# Fitting a helical minibinder to a surface of mixed chemistry

How can a small protein cover exposed hydrophobic side chains while accommodating the charged groups around them? Burying a nonpolar surface is favorable, but stripping water from a charge is costly unless a partner replaces it. That is the problem posed by this site on a Post-SET domain-containing protein from Actinomycetota.

The target sequence, possibly a single domain of the protein: MGAREERLGANEALFREVNEHVAEVAEQFIAGESPMEFSCECGDGACVEKIAMTVDEYEAVRAKATQFAVVPGHEVPDIERVVERHPNYLVIEKQDPDAEEVARETDPRT

The starting binder, 74 residues long: QNLKKKLKRKKKEKLYESMTEVFLKIMEIILERMLEDLDDDEDGEEETEEVMKLMVFIKENFADNFLIIMRKIQ

A model of the two together, with the target as the first chain:
Amino acid sequence: MGAREERLGANEALFREVNEHVAEVAEQFIAGESPMEFSCECGDGACVEKIAMTVDEYEAVRAKATQFAVVPGHEVPDIERVVERHPNYLVIEKQDPDAEEVARETDPRT
Amino acid sequence: QNLKKKLKRKKKEKLYESMTEVFLKIMEIILERMLEDLDDDEDGEEETEEVMKLMVFIKENFADNFLIIMRKIQ
């Protein structure tokens, strides 16, 4: 595993952990169809973009450990494919076996 | 009127407690990553700066979402 891939995967997992906790808290107080601001999960350490998604929409992405929500244009075509396109976000899936393993190992829902 | 006001205040207190608890858990994860970098005794300074940037970004995300939820509590 290269240091770049490990750093990318670690950042993606961290932002996923943040988004998971935001969703969990939001569900206690507001309806699942209410918009929230989730962090872009692209793994770029300089990315400060946020995605307007509902809790229900974010939960659908989390149904698969290897899928992430990113700002349009922040996908990395070499190692990811776009599985859903939405006006505010893309759902991407990791294609590289090492990236898939990291995504599953860091999935908060195990 | 008094009951509605009391219920709204209790919801806000629970929100503050929940967001604070989650924020501290995330900060612990980031701190553990930073301490591992220092133990390596190698290029830890660059990794520490990156971790500190992540802490700022995450703090801002939590603050923004706290306000969003607060505005929607009725």

The binder meets the target with two helices. Each round mutates the baseline, meaning the best design so far, and is compared with it. All structures and effects described here are computed by a predictive model, not measured.

## Round 1

Q: What happens with methionine in place of the binder's Asn65, on helix 2?

A: Computed binding goes down sharply. Asn65 lies against the target's Val22, Met36 and Glu37 and hydrogen-bonds to the Glu37 backbone. The longer methionine may not fit here, but the mutant has no reliable modelled placement to confirm that.

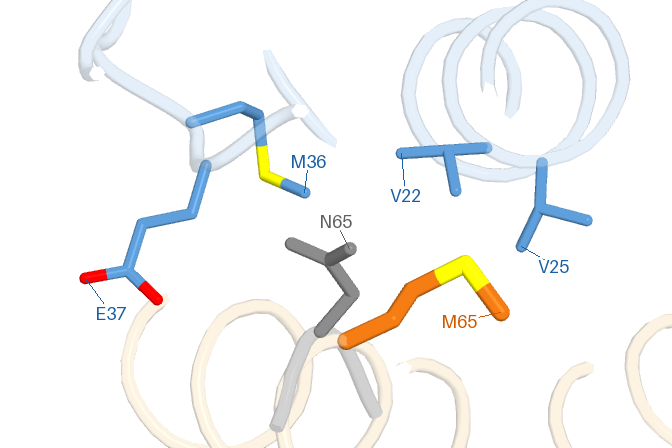
Methionine (new, orange) in place of Asn65 (old, gray), with the target's Val22, Met36 and Glu37 in blue. The close-ups each come from a single predicted structure, whose polar contacts are dashed; the text counts only contacts that most of the models share.

## Round 2

Q: How does valine in place of Leu15, on helix 1, fare?

A: It scores below the baseline. Both side chains touch the target's Phe29, so that contact alone does not explain the drop. Valine is shorter and less suited to helices, and may shift the fit: the binder's Ile58 and Ile68 both lose contacts.

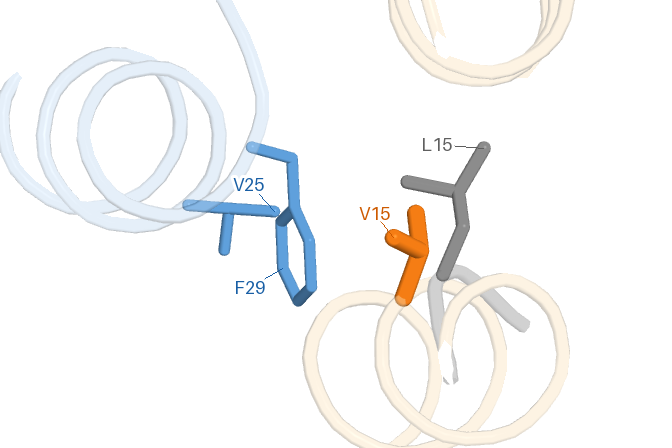
Valine in place of Leu15, near the target's Val25 and Phe29.

## Round 3

Q: What about methionine in place of Phe57 with glutamate in place of Ile69, both on helix 2?

A: The predicted effect is strongly negative, and the complex cannot be modelled with confidence. Phe57 normally touches the target's Val48, while Ile69 sits among its Ala26, Phe29, Ile30 and Met36. A charge in that hydrophobic cluster is a plausible cause, though the mutations are not separated.

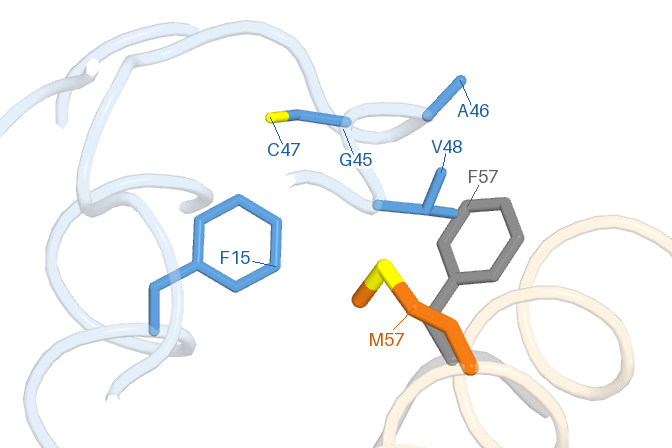
Methionine in place of Phe57, near the target's Phe15, Cys47 and Val48.

## Round 4

Q: What follows from leucine in place of Ser18 and alanine in place of Lys72?

A: Computed binding holds steady. On helix 1, Leu18 keeps serine's contact with the target's Val25 and adds Phe29. On helix 2, Ala72 only grazes the target's Ile30 and loses lysine's hydrogen bond to the Pro35 backbone. The effects may cancel, or both may be small.

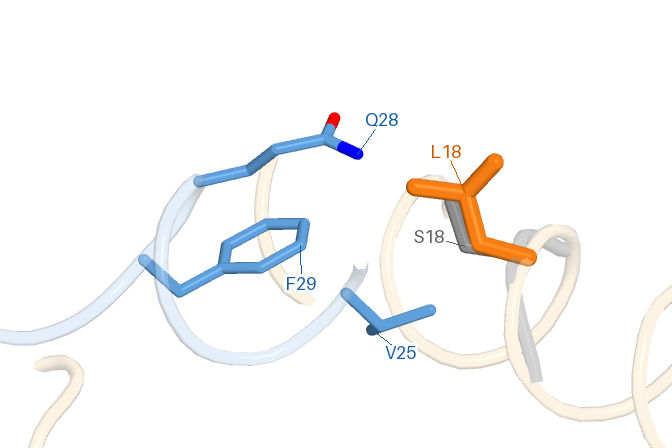
Leucine in place of Ser18, near the target's Val25, Gln28 and Phe29.

## Round 5

Q: And leucine in place of Ser18 with methionine in place of Ile29, also on helix 1?

A: The pair scores level with the baseline. Leu18 again reaches the target's Phe29, and Met29 rests on the target's Glu17 as isoleucine does. Extra hydrophobic contact does not automatically bring a gain.

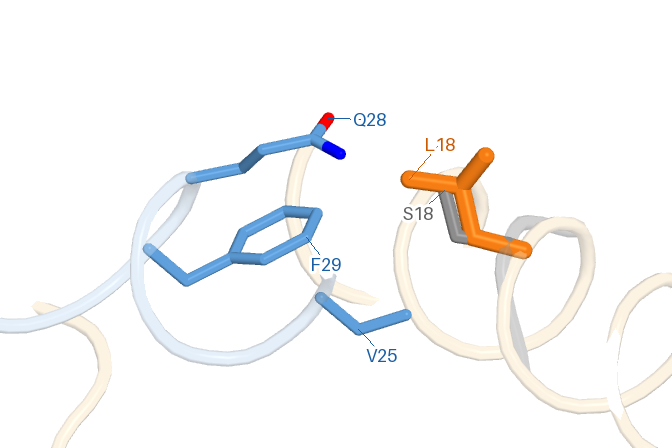
Leucine in place of Ser18, beside the target's Val25 and Phe29.

## Round 6

Q: What does leucine in place of Ser18 do alongside isoleucine in place of Leu54, on helix 2?

A: This design is expected to be a stronger binder, and both mutations enter the baseline. Leu18 spans the target's Val25 and Phe29, while Ile54 keeps leucine's contact with Phe15. The binder's Glu50 and Phe57 now reach the target's Gly45 and Lys50, respectively. Isoleucine's branching may seat the helix better, but it is never tested alone.

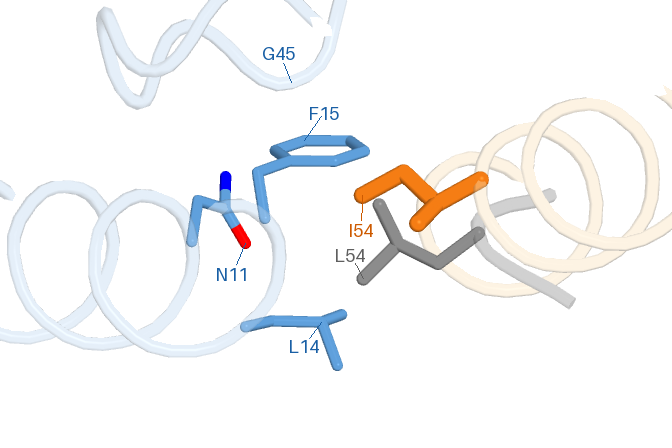
Isoleucine in place of Leu54, near the target's Leu14, Phe15 and Gly45.

## Round 7

Q: How do arginine in place of Lys11 and lysine in place of Glu21, both on helix 1, compare?

A: The predicted effect is neutral. Arg11 keeps lysine's contact with the target's Phe29 and adds a hydrogen bond to its backbone, perhaps too exposed to matter. Position 21 has no lasting contact with either charge.

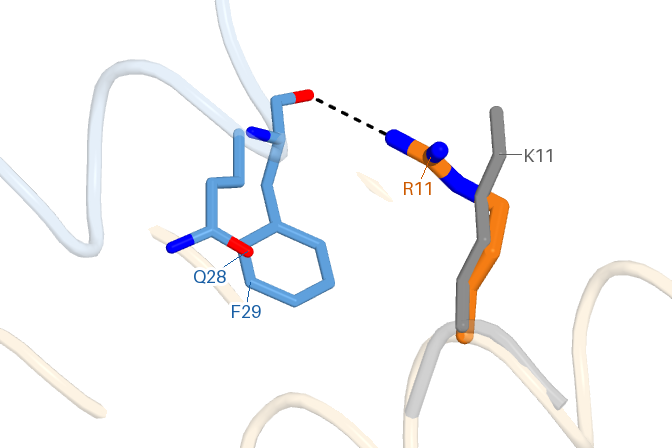
Arginine in place of Lys11, near the target's Gln28 and Phe29.

## Round 8

Q: What comes of tyrosine in place of the binder's Phe57?

A: It is predicted to be tolerated, without benefit. Either ring lies against the target's Phe15, Ser39, Val48 and Lys50. The hydroxyl allows a hydrogen bond to the target's Glu49 backbone, which may merely replace one with water.

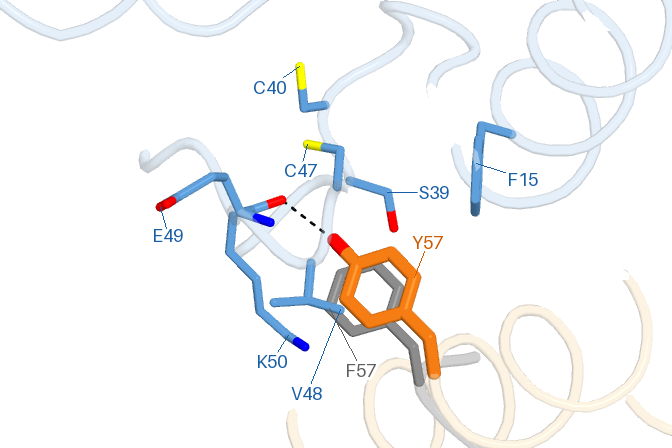
Tyrosine in place of Phe57, among the target's Phe15, Val48, Glu49 and Lys50.

## Round 9

Q: What about leucine in place of Asn61, on helix 2?

A: Computed binding goes up, and Leu61 joins the baseline. Asparagine hydrogen-bonds to the target's Glu37 backbone, whereas leucine nestles against Glu37, Phe38 and Lys50. Charged side chains have nonpolar stems, and covering these along with Phe38 is probably worth more than the lost bond.

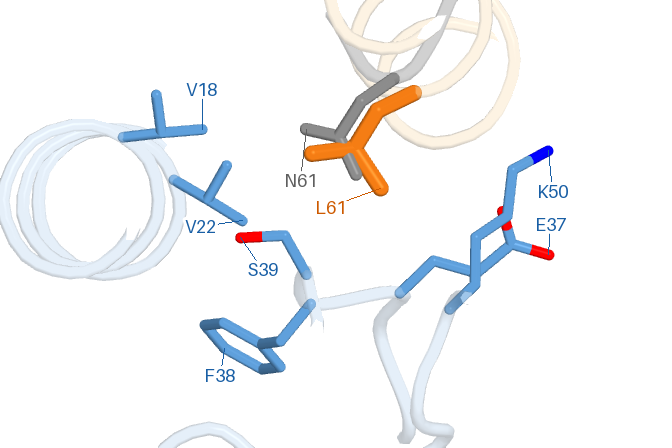
Leucine in place of Asn61, near the target's Glu37, Phe38 and Lys50.

## Round 10

Q: What results from asparagine in place of Phe57 and leucine in place of Ile69?

A: The design scores about the same as the baseline. Asn57 gives up much of the ring's packing, but still touches the target's Val48 and hydrogen-bonds to Lys50 and the Cys47 backbone. Leu69 loses the target's Phe29 while keeping Ala26, Ile30 and Met36.

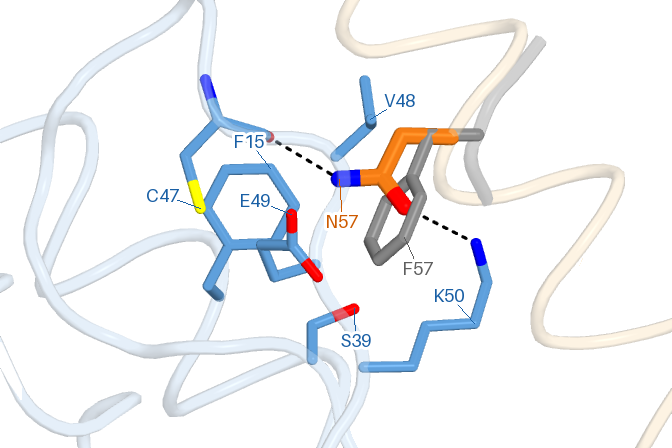
Asparagine in place of Phe57, near the target's Cys47, Val48 and Lys50.

## Round 11

Q: And asparagine in place of Phe57 by itself?

A: Computed binding is essentially unchanged. The same hydrogen bonds form, apparently compensating for the lost aromatic packing. This also suggests that Leu69 is close to neutral in the previous round.

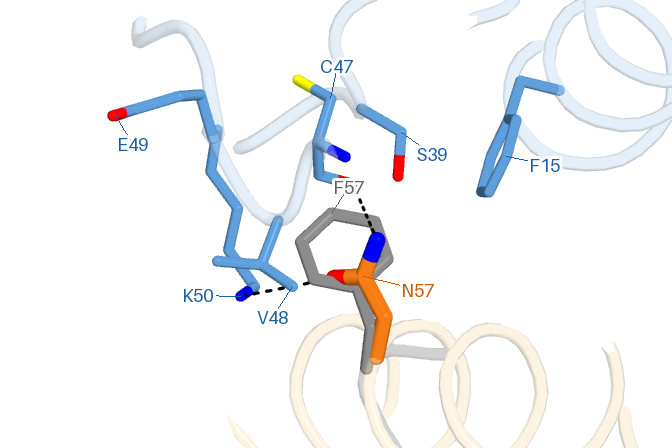
Asparagine in place of Phe57, with the target's Phe15, Cys47 and Lys50.

## Round 12

Q: What happens with arginine in place of Lys11 and glutamate in place of Asp64, on helix 2?

A: The pair is predicted to be tolerated, with no gain. Position 11 now only brushes the target with either residue. Glu64 shares aspartate's mixed surroundings: a salt bridge with the target's Lys50, but a like charge nearby in Glu37.

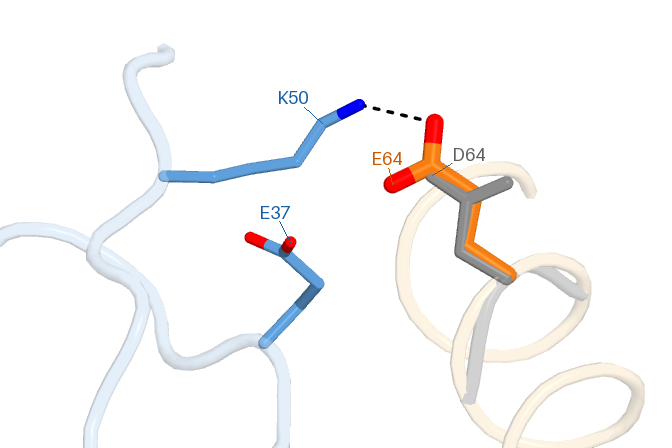
Glutamate in place of Asp64, near the target's Glu37 and Lys50.

## Round 13

Q: How does leucine in place of the binder's Asp64 fare?

A: The predicted effect is negligible. Leucine leans on the target's Glu37 and Lys50, removing the repulsion and the salt bridge together. The two may roughly balance.

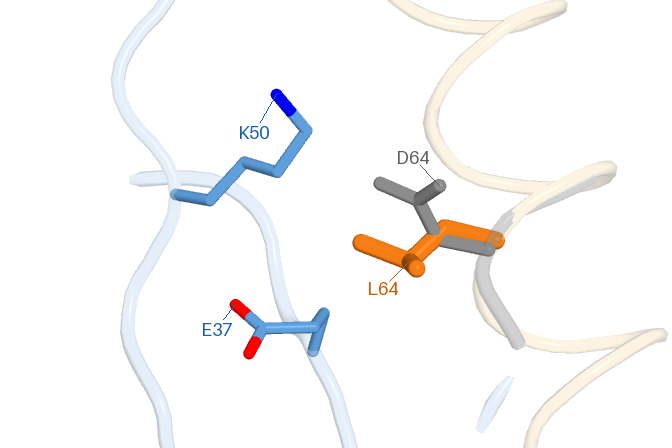
Leucine in place of Asp64, beside the target's Glu37 and Lys50.

## Round 14

Q: What about phenylalanine in place of Lys11 with proline in place of Phe62, on helix 2?

A: The design is expected to be a far weaker binder, and no dependable arrangement emerges. In the baseline, Lys11 skims the target's Phe29 and Phe62 rests on Val22. Proline lacks the backbone NH that a helix needs, making it the likelier cause, though neither mutation is isolated.

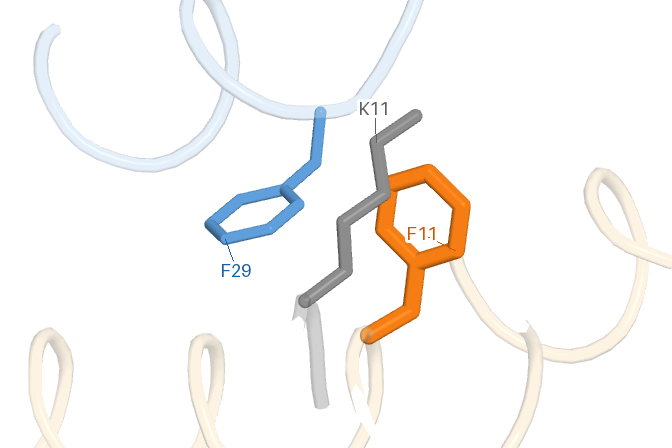
Phenylalanine in place of Lys11, near the target's Phe29.

## Round 15

Q: What does serine in place of the binder's Asn65 do?

A: It scores on a par with the baseline. Serine loses the hydrogen bond to the target's Glu37 backbone and only lightly touches Val22, Met36 and Glu37. That bond therefore looks dispensable here, pointing to size as methionine's problem in round 1, albeit on an earlier baseline.

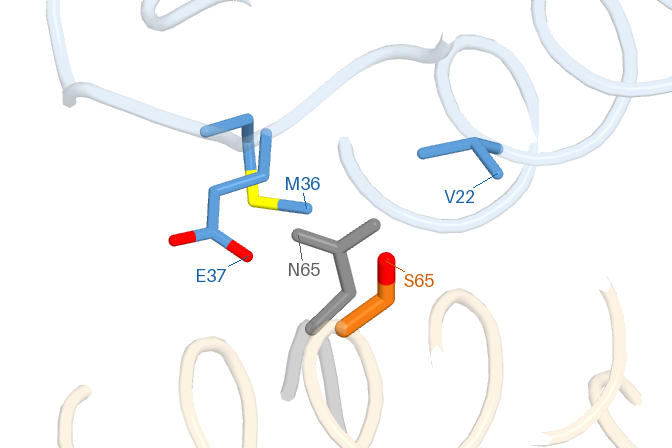
Serine in place of Asn65, near the target's Val22, Met36 and Glu37.

## Round 16

Q: What follows from tryptophan in place of Glu47, on helix 2?

A: Computed binding barely moves. Glutamate forms a salt bridge with the target's Arg7, while tryptophan simply lies against it. Contact between the ring and the cation may offset the lost charge pair.

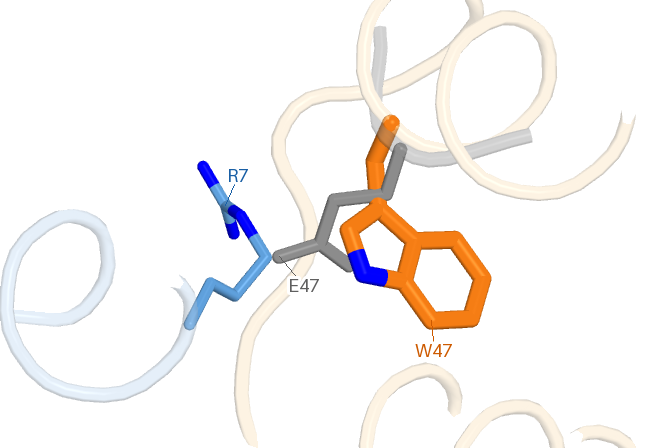
Tryptophan in place of Glu47, beside the target's Arg7.

## Round 17

Q: And threonine in place of the binder's Asn65?

A: It is predicted to be tolerated, with no advantage. Threonine keeps contact with the target's Met36 but loses Glu37, hydrogen bond included. As with serine, a compact side chain seems sufficient.

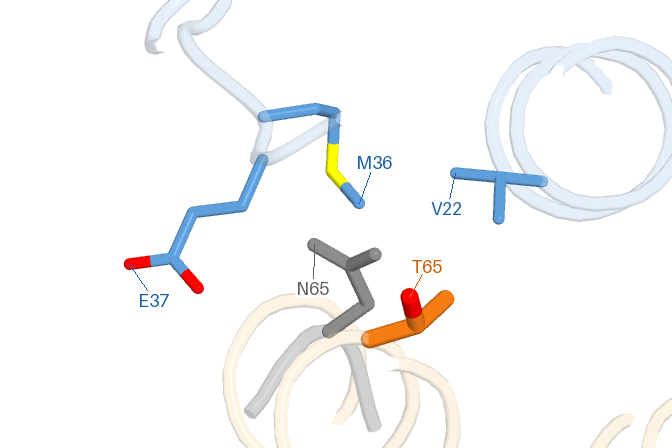
Threonine in place of Asn65, near the target's Met36 and Glu37.

## Round 18

Q: What comes of aspartate in place of Val51, on helix 2, with asparagine in place of Phe57?

A: The pair is predicted to be advantageous and becomes the baseline. Val51 has no persistent target contact, but Asp51 forms a salt bridge with the target's Arg7. The binder's Asp37 also gains a bridge to Arg7, while Glu47 loses its own. Asn57 again bonds to the target's Cys47 backbone and Lys50. Since Asn57 alone is neutral on the same baseline, Asp51 probably supplies the gain, possibly in cooperation with it.

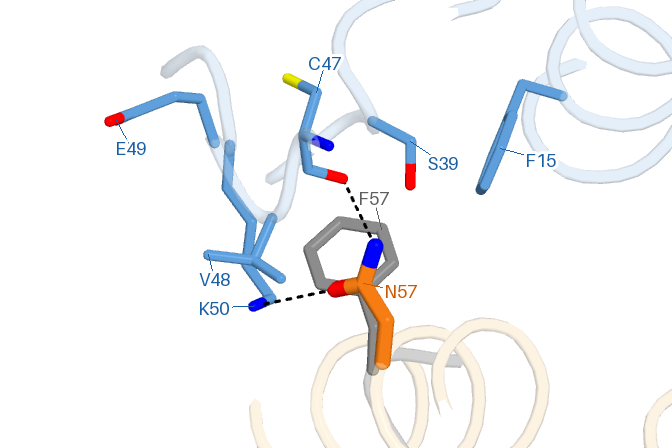
Asparagine in place of Phe57, beside the target's Cys47, Val48 and Lys50.

## Round 19

Q: How do serine in place of Asp64 and arginine in place of Lys72 compare?

A: Together they score much like the baseline. Ser64 replaces a like-charge encounter with a hydrogen bond to the target's Glu37. Arg72 only grazes the target's Ile30, Ser34 and Pro35, where lysine sits against Ile30 and Ser34. These small trades may offset each other.

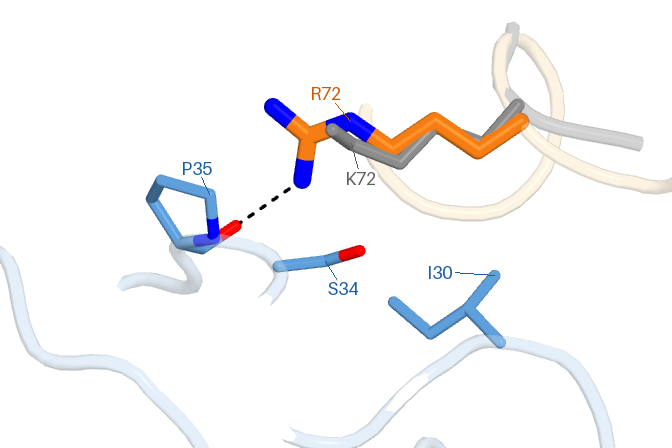
Arginine in place of Lys72, near the target's Ile30, Ser34 and Pro35.

## What this target wants

The best design comes from round 18 and carries Leu18, Asp51, Ile54, Asn57 and Leu61. It scores far above the starting binder, with a confidently predicted interface.

Its sequence: QNLKKKLKRKKKEKLYELMTEVFLKIMEIILERMLEDLDDDEDGEEETEEDMKIMVNIKELFADNFLIIMRKIQ

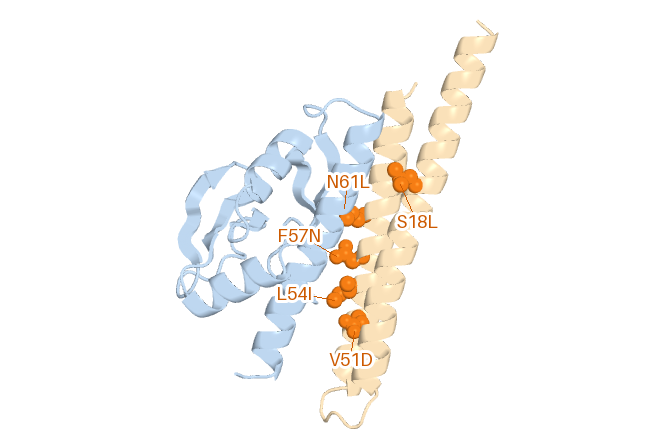
The final complex, with the target pale blue, the binder pale orange and side chains that differ from the start as orange spheres.

The predictions favor a hydrophobic core running along both binder helices. On helix 1, Leu15 and Leu18 cover the target's Phe29 and Val25. On helix 2, Ile54 meets the target's Phe15, Leu61 lies against Glu37, Phe38 and Lys50, and isoleucine or leucine at 69 fills the cluster around Ile30 and Met36.

At the edges, they favor acidic binder residues around the target's Arg7, notably Asp51 alongside Asp37 and Glu50. Binder position 57 accepts an aromatic ring or a hydrogen-bonding asparagine, position 65 suits compact polar residues, and positions 64 and 72 are permissive.

They argue against methionine at binder position 65 and valine at 15. On the weaker evidence of paired mutations, they also argue against glutamate in the hydrophobic cluster at 69 and proline within the helix at 62.